The nanobody in this study covered a mostly helical surface of a zinc finger CGNR domain-containing protein from Actinomycetes. One part of that surface was rich in charged side chains from glutamate, aspartate and arginine, while the neighboring part was dominated by small nonpolar residues, chiefly alanine.

Target sequence: MSGSAALDLVGTVTWRRADPTELLTGPADLARWLDACADLPDGVTVTPEILGRARDLREAVHRLATDRLAGRAFDPAALAVVNGTARGPGLTVQLDDHGTRRTGDADAVLAELARDAVAVLADRDTPLKECGRPACTRLYLDRSRGARRTWCGMDECGNRVKAAAYRARKKTITGS

Starting nanobody sequence: EVQLVESGGGLVQAGGSLRLSCVASGITIEYRAMAWYRQPPGNERDWVATIHADETVYADSVKGRFTVSRDNAKNTLYLQMNSLEPEDTATYYCWDLADNIWGQGTLVTVSS

Backbone model:
Amino acid sequence: MSGSAALDLVGTVTWRRADPTELLTGPADLARWLDACADLPDGVTVTPEILGRARDLREAVHRLATDRLAGRAFDPAALAVVNGTARGPGLTVQLDDHGTRRTGDADAVLAELARDAVAVLADRDTPLKECGRPACTRLYLDRSRGARRTWCGMDECGNRVKAAAYRARKKTITGS
Amino acid sequence: EVQLVESGGGLVQAGGSLRLSCVASGITIEYRAMAWYRQPPGNERDWVATIHADETVYADSVKGRFTVSRDNAKNTLYLQMNSLEPEDTATYYCWDLADNIWGQGTLVTVSS
Repeated sequence: MSGSAALDLVGTVTWRRADPTELLTGPADLARWLDACADLPDGVTVTPEILGRARDLREAVHRLATDRLAGRAFDPAALAVVNGTARGPGLTVQLDDHGTRRTGDADAVLAELARDAVAVLADRDTPLKECGRPACTRLYLDRSRGARRTWCGMDECGNRVKAAAYRARKKTITGS
Repeated sequence: EVQLVESGGGLVQAGGSLRLSCVASGITIEYRAMAWYRQPPGNERDWVATIHADETVYADSVKGRFTVSRDNAKNTLYLQMNSLEPEDTATYYCWDLADNIWGQGTLVTVSS
């Protein structure tokens, strides 16, 4: 969707410049989010400490991504969080008849997410973008031909744009 | 409500030491990413140090002179500043990265 699990994590706060919504309100929310990630182990135990560390990582990645988009130097505190998390032992990878199998605990999952963020932020060839739709703050990698993608592709984002256009047409029709 | 309150600033002669405190309420700082920044007079806010989990990282300008620590029982972040130089004169802020919450700052003035 965004093209990166780390950028998907950043997307767990939506509409950051308007009416921000926190999607990871407790450990159970993060556990469900991790289970929905295709390349991460199922059934990872999440504690309040792990939730806090995941939120730390999320906000650090968001800051570095916006620094890159703005042409600013990376924030050193956000760098310290991403690099420190990425230094930890990652997931164990095994091959079987169905492809790769990844195993590990929550610490290993956070390290894997941090390493994904490092790869995304270091990659200068794939455009990192913020959604071009009004008020949307979702970040994504544009892997499209010619780098022409201008919006995040989320149904919620598209529905809000369509609703605004409908309201604008309705105001014009009813007059003044 | 999350609050961070810095204290321990003051006037000190070059070569001296100070310890700053940042008392947190509304969050438990254990294992949280916390940072110290400083704003010299007339300048932008500069990063000083970060503590995340058991790791600490320092700006080059303060390595070997400053130490970040925390006391989880007191929910307090510390900045021990040794061998102070006039260039260390600034308002010092603590920062909770995940909540993007800053303290009010504490002024450190280092005289030559």

Residues are numbered sequentially along each chain, without an antibody numbering scheme. All structures and binding changes came from a computational assessment of predicted interfaces, and none was measured.

At the start, the binder's CDR1 loop met target Glu49 and Asp56, and CDR2 met target Ala80, Val81 and Arg87. CDR3 reached from target Arg55 across to Ala77, while the binder's framework residues Tyr37 and Trp47 covered target Asp75 through Ala77. Each step mutated the best design so far, called the parent sequence.

## Step 1: L97V

Incorporating L97V was predicted to reduce affinity sharply. In the binder's CDR3, Leu97 had rested against target Asp56, Glu59 and Ala60, and with valine the complex could not be modelled reliably. Valine is shorter and branches closer to the backbone, so it may have failed to reach this helix. Leu97 stayed.

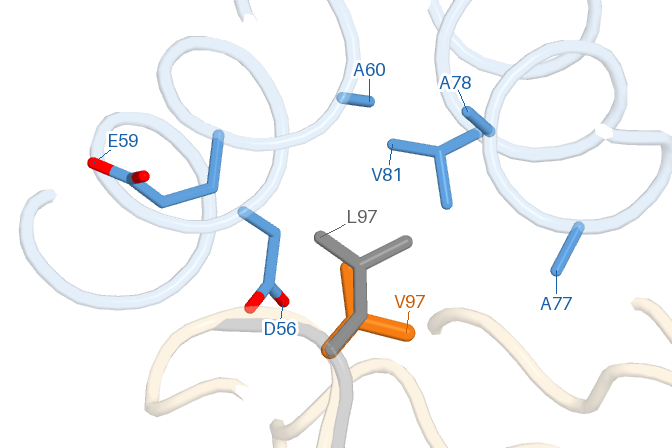
Binder mutation L97V is shown with the old side chain in gray, the new one in orange, and target residues including Asp56, Glu59 and Ala60 in blue. The close-ups each come from a single predicted structure, whose polar contacts are dashed; the text follows the consensus of the predictions, so the two can differ.

## Step 2: T50R

Judged against the parent sequence, T50R conferred greatly diminished predicted binding. The binder's Thr50, in CDR2, had lain against target Ala80, and the variant had no dependable placement on the target. A long, charged arginine probably could not fit so close to a nonpolar helix face. The mutation was dropped.

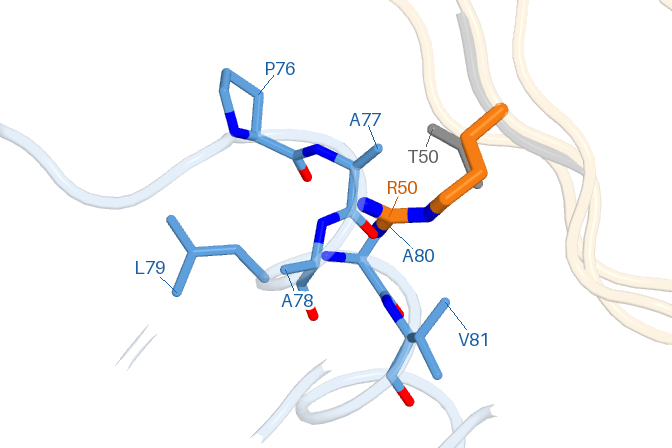
T50R is laid onto the earlier design's pose, beside target residues Pro76 through Val81.

## Step 3: E30R

Under E30R, the binder's computed affinity moved upward. Neither side chain at this CDR1 position made a lasting contact with the target. Nearby, binder Arg32 lost its salt bridge to target Asp56 and came close to the like charge of target Arg55, so the contacts did not explain the gain. One possibility is that a more positive loop suited the target's acidic residues at a distance. E30R entered the parent sequence.

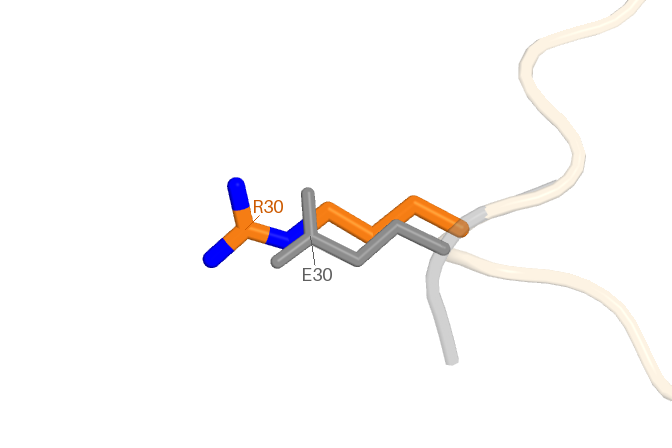
E30R is shown with no target residue close enough to be drawn.

## Step 4: H52N

Introducing H52N into the binder lowered its predicted affinity steeply. His52 in CDR2 had touched target Val81, and with asparagine no trustworthy binding arrangement emerged. The smaller, polar amide may have offered too little surface to the valine. His52 was retained.

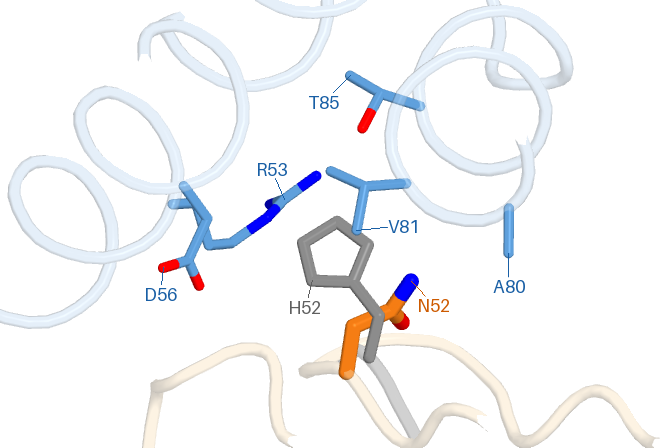
H52N is shown with target residues including Asp56, Ala80 and Val81.

## Step 5: R32D+A98K

Incorporating R32D+A98K was predicted to leave affinity about the same. Binder position 32 exchanged one like-charge pairing for another: arginine had been near target Arg55, and aspartate sat near target Asp56. In CDR3, Ala98 had only grazed the target, whereas Lys98 lay against its Arg55 and Glu59. Binder Leu97 also lost contact with target Asp56. Gains and losses may have cancelled, and neither mutation was kept.

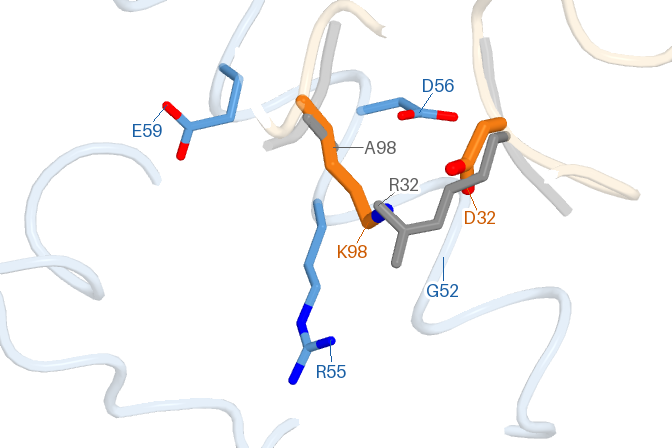
R32D+A98K is shown with target Gly52, Arg55, Asp56 and Glu59.

## Step 6: H52M

Compared with the parent sequence, H52M conferred essentially no change in modelled binding. Methionine preserved the contact with target Val81 and added target Ala80, while binder Arg32 was no longer near target Arg55. Together with the asparagine result, this suggested that position 52 needed enough bulk to cover the valine more than it needed histidine's particular chemistry. The parent sequence stood.

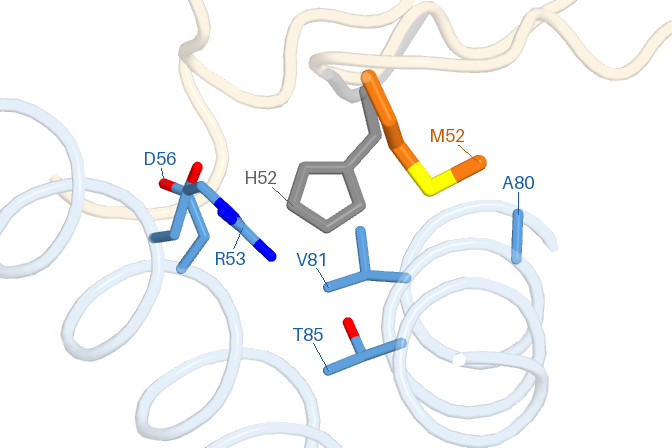
H52M is shown with target residues including Asp56, Ala80 and Val81.

## Step 7: W95F

Under W95F, predicted affinity moved far downward. Trp95 in CDR3 had leaned on target Ala77, but phenylalanine made no consistent target contact. New contacts from binder Leu97 to target Val81 and from binder Ala98 to target Asp56 did not compensate. The smaller ring probably could not span the gap that tryptophan had filled, and the mutation was discarded.

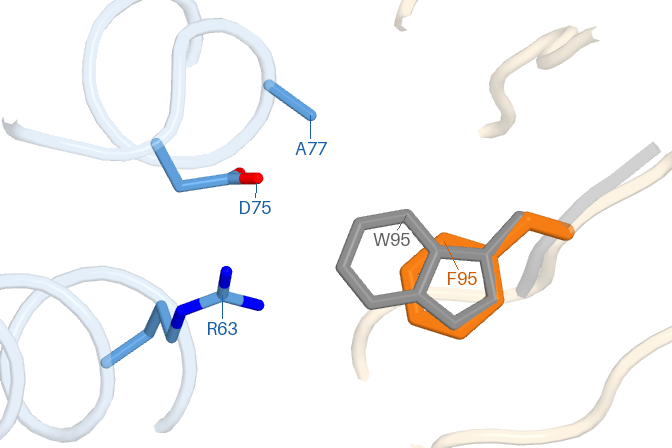
W95F is shown with target Arg63, Asp75 and Ala77.

## Step 8: A33F+L97E

Introducing A33F+L97E greatly lowered the computed affinity. Binder Ala33 had sat against target Asp56 and made a backbone hydrogen bond to it, while binder Leu97 had touched target Asp56, Glu59, Ala60 and Ala78. The variant could not be placed with any certainty. Phenylalanine may have crowded a tight site, and glutamate may have been repelled by the target's acids, but their effects could not be separated. Both were dropped.

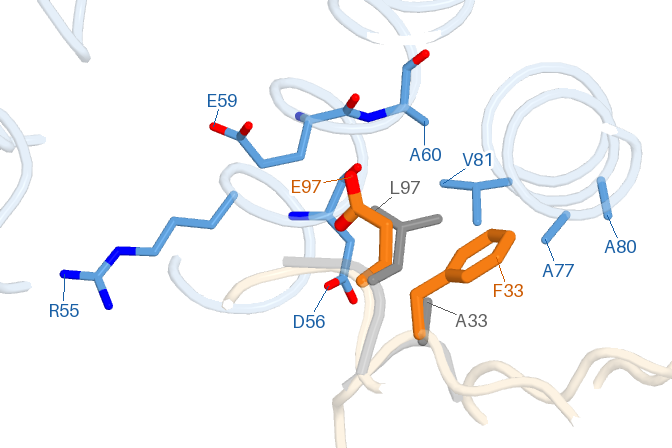
A33F+L97E is laid onto the earlier design's pose, with target residues including Asp56, Glu59, Ala60 and Val81.

## Step 9: V57L

Incorporating V57L was expected to reduce affinity. Both side chains at this CDR2 position touched target Ala80, and binder Ala98 even gained a contact with target Arg55, so the contacts offered no clear cause. The more compact valine may simply have fitted better, and it remained.

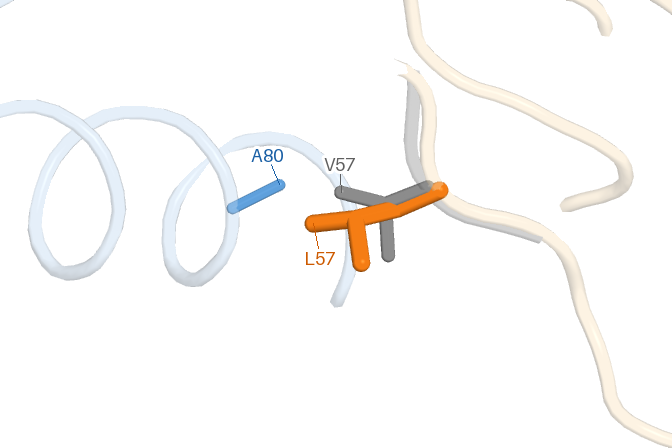
V57L is shown beside target Ala80.

## Step 10: T50A+E55A

Judged against the parent sequence, T50A+E55A conferred much weaker predicted binding. Binder Ala50 touched target Ala77 where threonine had touched Ala80, and replacing binder Glu55 removed a salt bridge to target Arg87. Binder Arg32 no longer lay near target Arg55, but that did not rescue the variant. Either shortened CDR2 side chain could have caused the loss, and neither was carried forward.

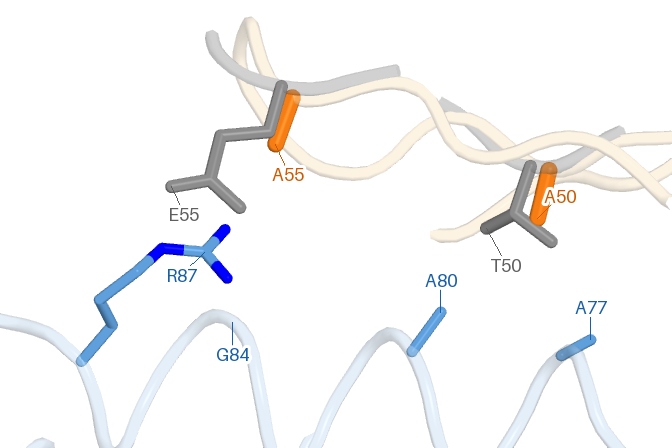
T50A+E55A is shown with target Ala77, Ala80, Gly84 and Arg87.

## Step 11: A33K+E55T

Under A33K+E55T, the modelled affinity fell a long way. In the parent sequence, Ala33 had engaged target Asp56 and Glu55 had paired with target Arg87, but the variant gave no reliable complex. Although lysine can pair with aspartate, it may have lacked room here, as suspected for phenylalanine. Losing the glutamate could also have been responsible. The parent sequence was unchanged.

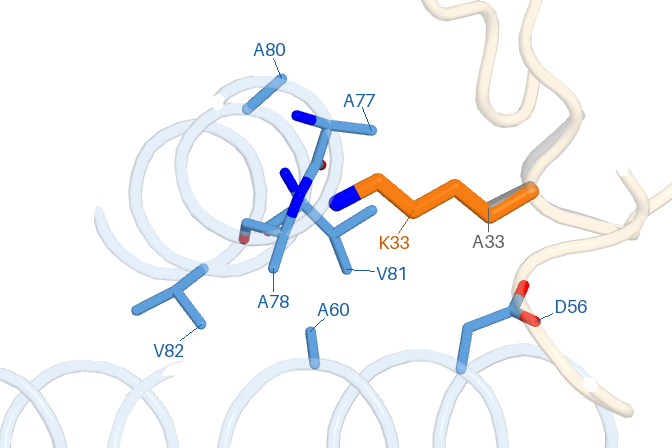
A33K is laid onto the earlier design's pose, with target residues including Asp56, Ala60 and Val81.

## Step 12: Y31P

Introducing Y31P into the binder lowered its predicted affinity. Proline touched target Glu49, as tyrosine had, so no lost contact accounted for the result. Proline restricts the backbone and lacks an amide hydrogen, which may have disturbed the shape of CDR1. It was not kept.

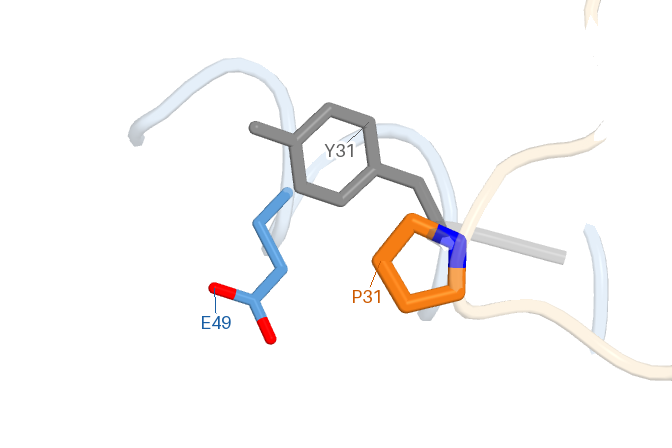
Y31P is shown beside target Glu49.

## Step 13: Y31R

Incorporating Y31R was predicted to boost affinity. Where tyrosine had merely rested against target Glu49, arginine added a salt bridge, and it also touched target Arg53 despite their like charges. Binder Arg30 now formed its own salt bridge to Glu49. Binder Arg32 left the vicinity of target Arg55 and settled against target Gly52, hydrogen bonding to its backbone. Better charge pairing around Glu49 probably outweighed the repulsion from Arg53. Y31R joined E30R in the parent sequence.

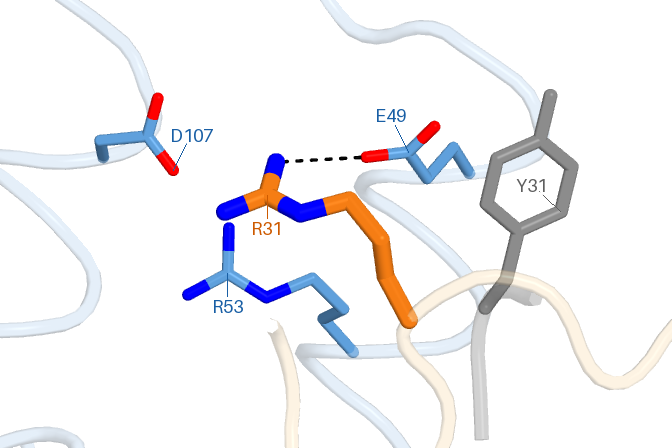
Y31R is shown with the old binder laid onto the new pose, near target Glu49, Arg53 and Asp107.

## Step 14: W95L

Relative to the parent sequence, W95L conferred diminished computed binding. Leucine failed to maintain tryptophan's contact with target Ala77, and binder Leu97 lost touch with target Asp56. An aromatic and an aliphatic replacement had now both fallen short, which pointed to tryptophan's size and reach as the useful features. Trp95 stayed.

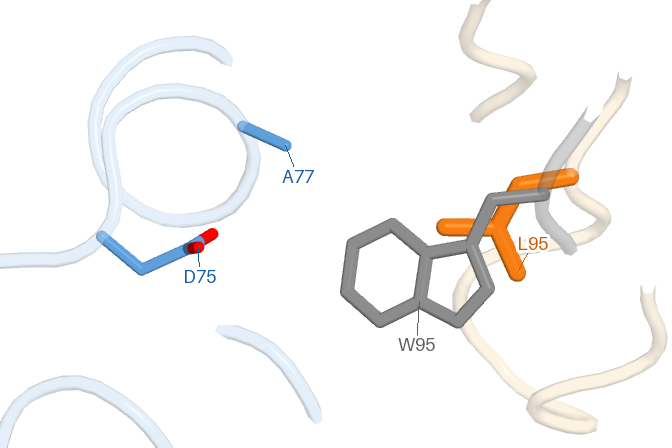
W95L is shown with target Asp75 and Ala77.

## Step 15: R32H+A98Q

Under R32H+A98Q, predicted affinity moved upward. In this parent sequence, Arg32 had a hydrogen bond to the backbone of target Gly52 and once more a salt bridge to target Asp56, whereas histidine only brushed Asp56. Binder Ala98 had rested against target Arg55 and Asp56. Glutamine kept the Arg55 contact and hydrogen bonded to both Asp56 and the Gly52 backbone, so CDR3 appeared to take over partners released by CDR1.

Elsewhere, binder Arg31 reached target Pro48 and escaped the like charge of target Arg53. Binder His52 and Trp95 gained contacts with target Asp56 and Asp75, respectively, while binder Leu97 lost Asp56. Neither mutation was tested alone, so the credit belonged to the pair, and both were kept.

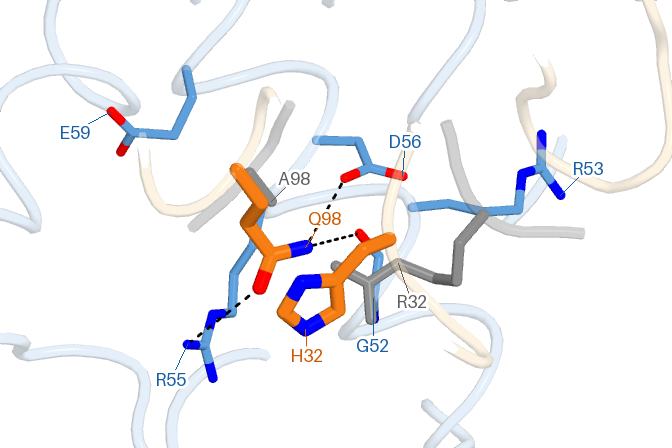
R32H+A98Q is shown with target Gly52, Arg53, Arg55, Asp56 and Glu59.

## The resulting design

The best design overall carried E30R+Y31R+R32H+A98Q. It was predicted to bind far better than the starting nanobody, and its interface was modelled with confidence.

Final sequence: EVQLVESGGGLVQAGGSLRLSCVASGITIRRHAMAWYRQPPGNERDWVATIHADETVYADSVKGRFTVSRDNAKNTLYLQMNSLEPEDTATYYCWDLQDNIWGQGTLVTVSS

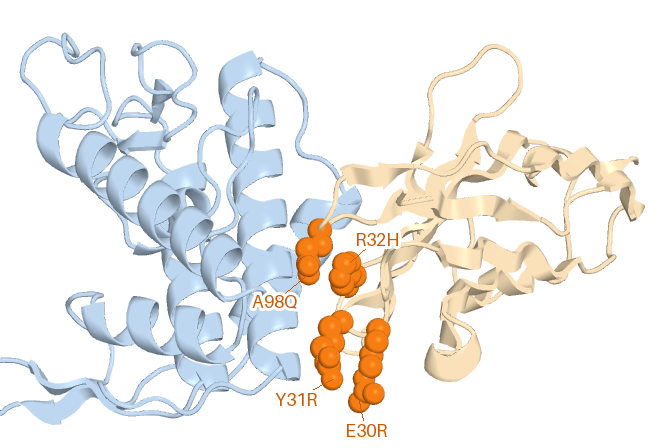
The whole final complex is shown with the target in pale blue, the binder in pale orange, and the side chains that differ from the start as orange spheres.

On the charged part of this target, the predictions favored arginines at binder positions 30 and 31, paired with target Glu49. They also favored His32 together with Gln98, whose neutral amide could hydrogen bond to target Gly52 and Asp56 without placing a like charge beside target Arg55.

Across the rest of the surface, they favored a close fit: a large Trp95 over target Ala77, a nonpolar Leu97 reaching target Ala60 and Ala78, compact Thr50 and Val57 against target Ala80, and histidine or methionine at position 52 over target Val81. Binder Ala33 kept its backbone hydrogen bond to target Asp56. The framework's Tyr37 and Trp47 stayed in contact but were never varied, and the value of binder Glu55 remained uncertain, since it was changed only in pairs and its salt bridge was not among the final contacts.

The predictions argued against smaller side chains at binder positions 95 and 97, and against proline at 31, arginine at 50, asparagine at 52 and leucine at 57. Large side chains at 33 and an acid at 97 also looked unfavorable, though that evidence came only from paired mutations.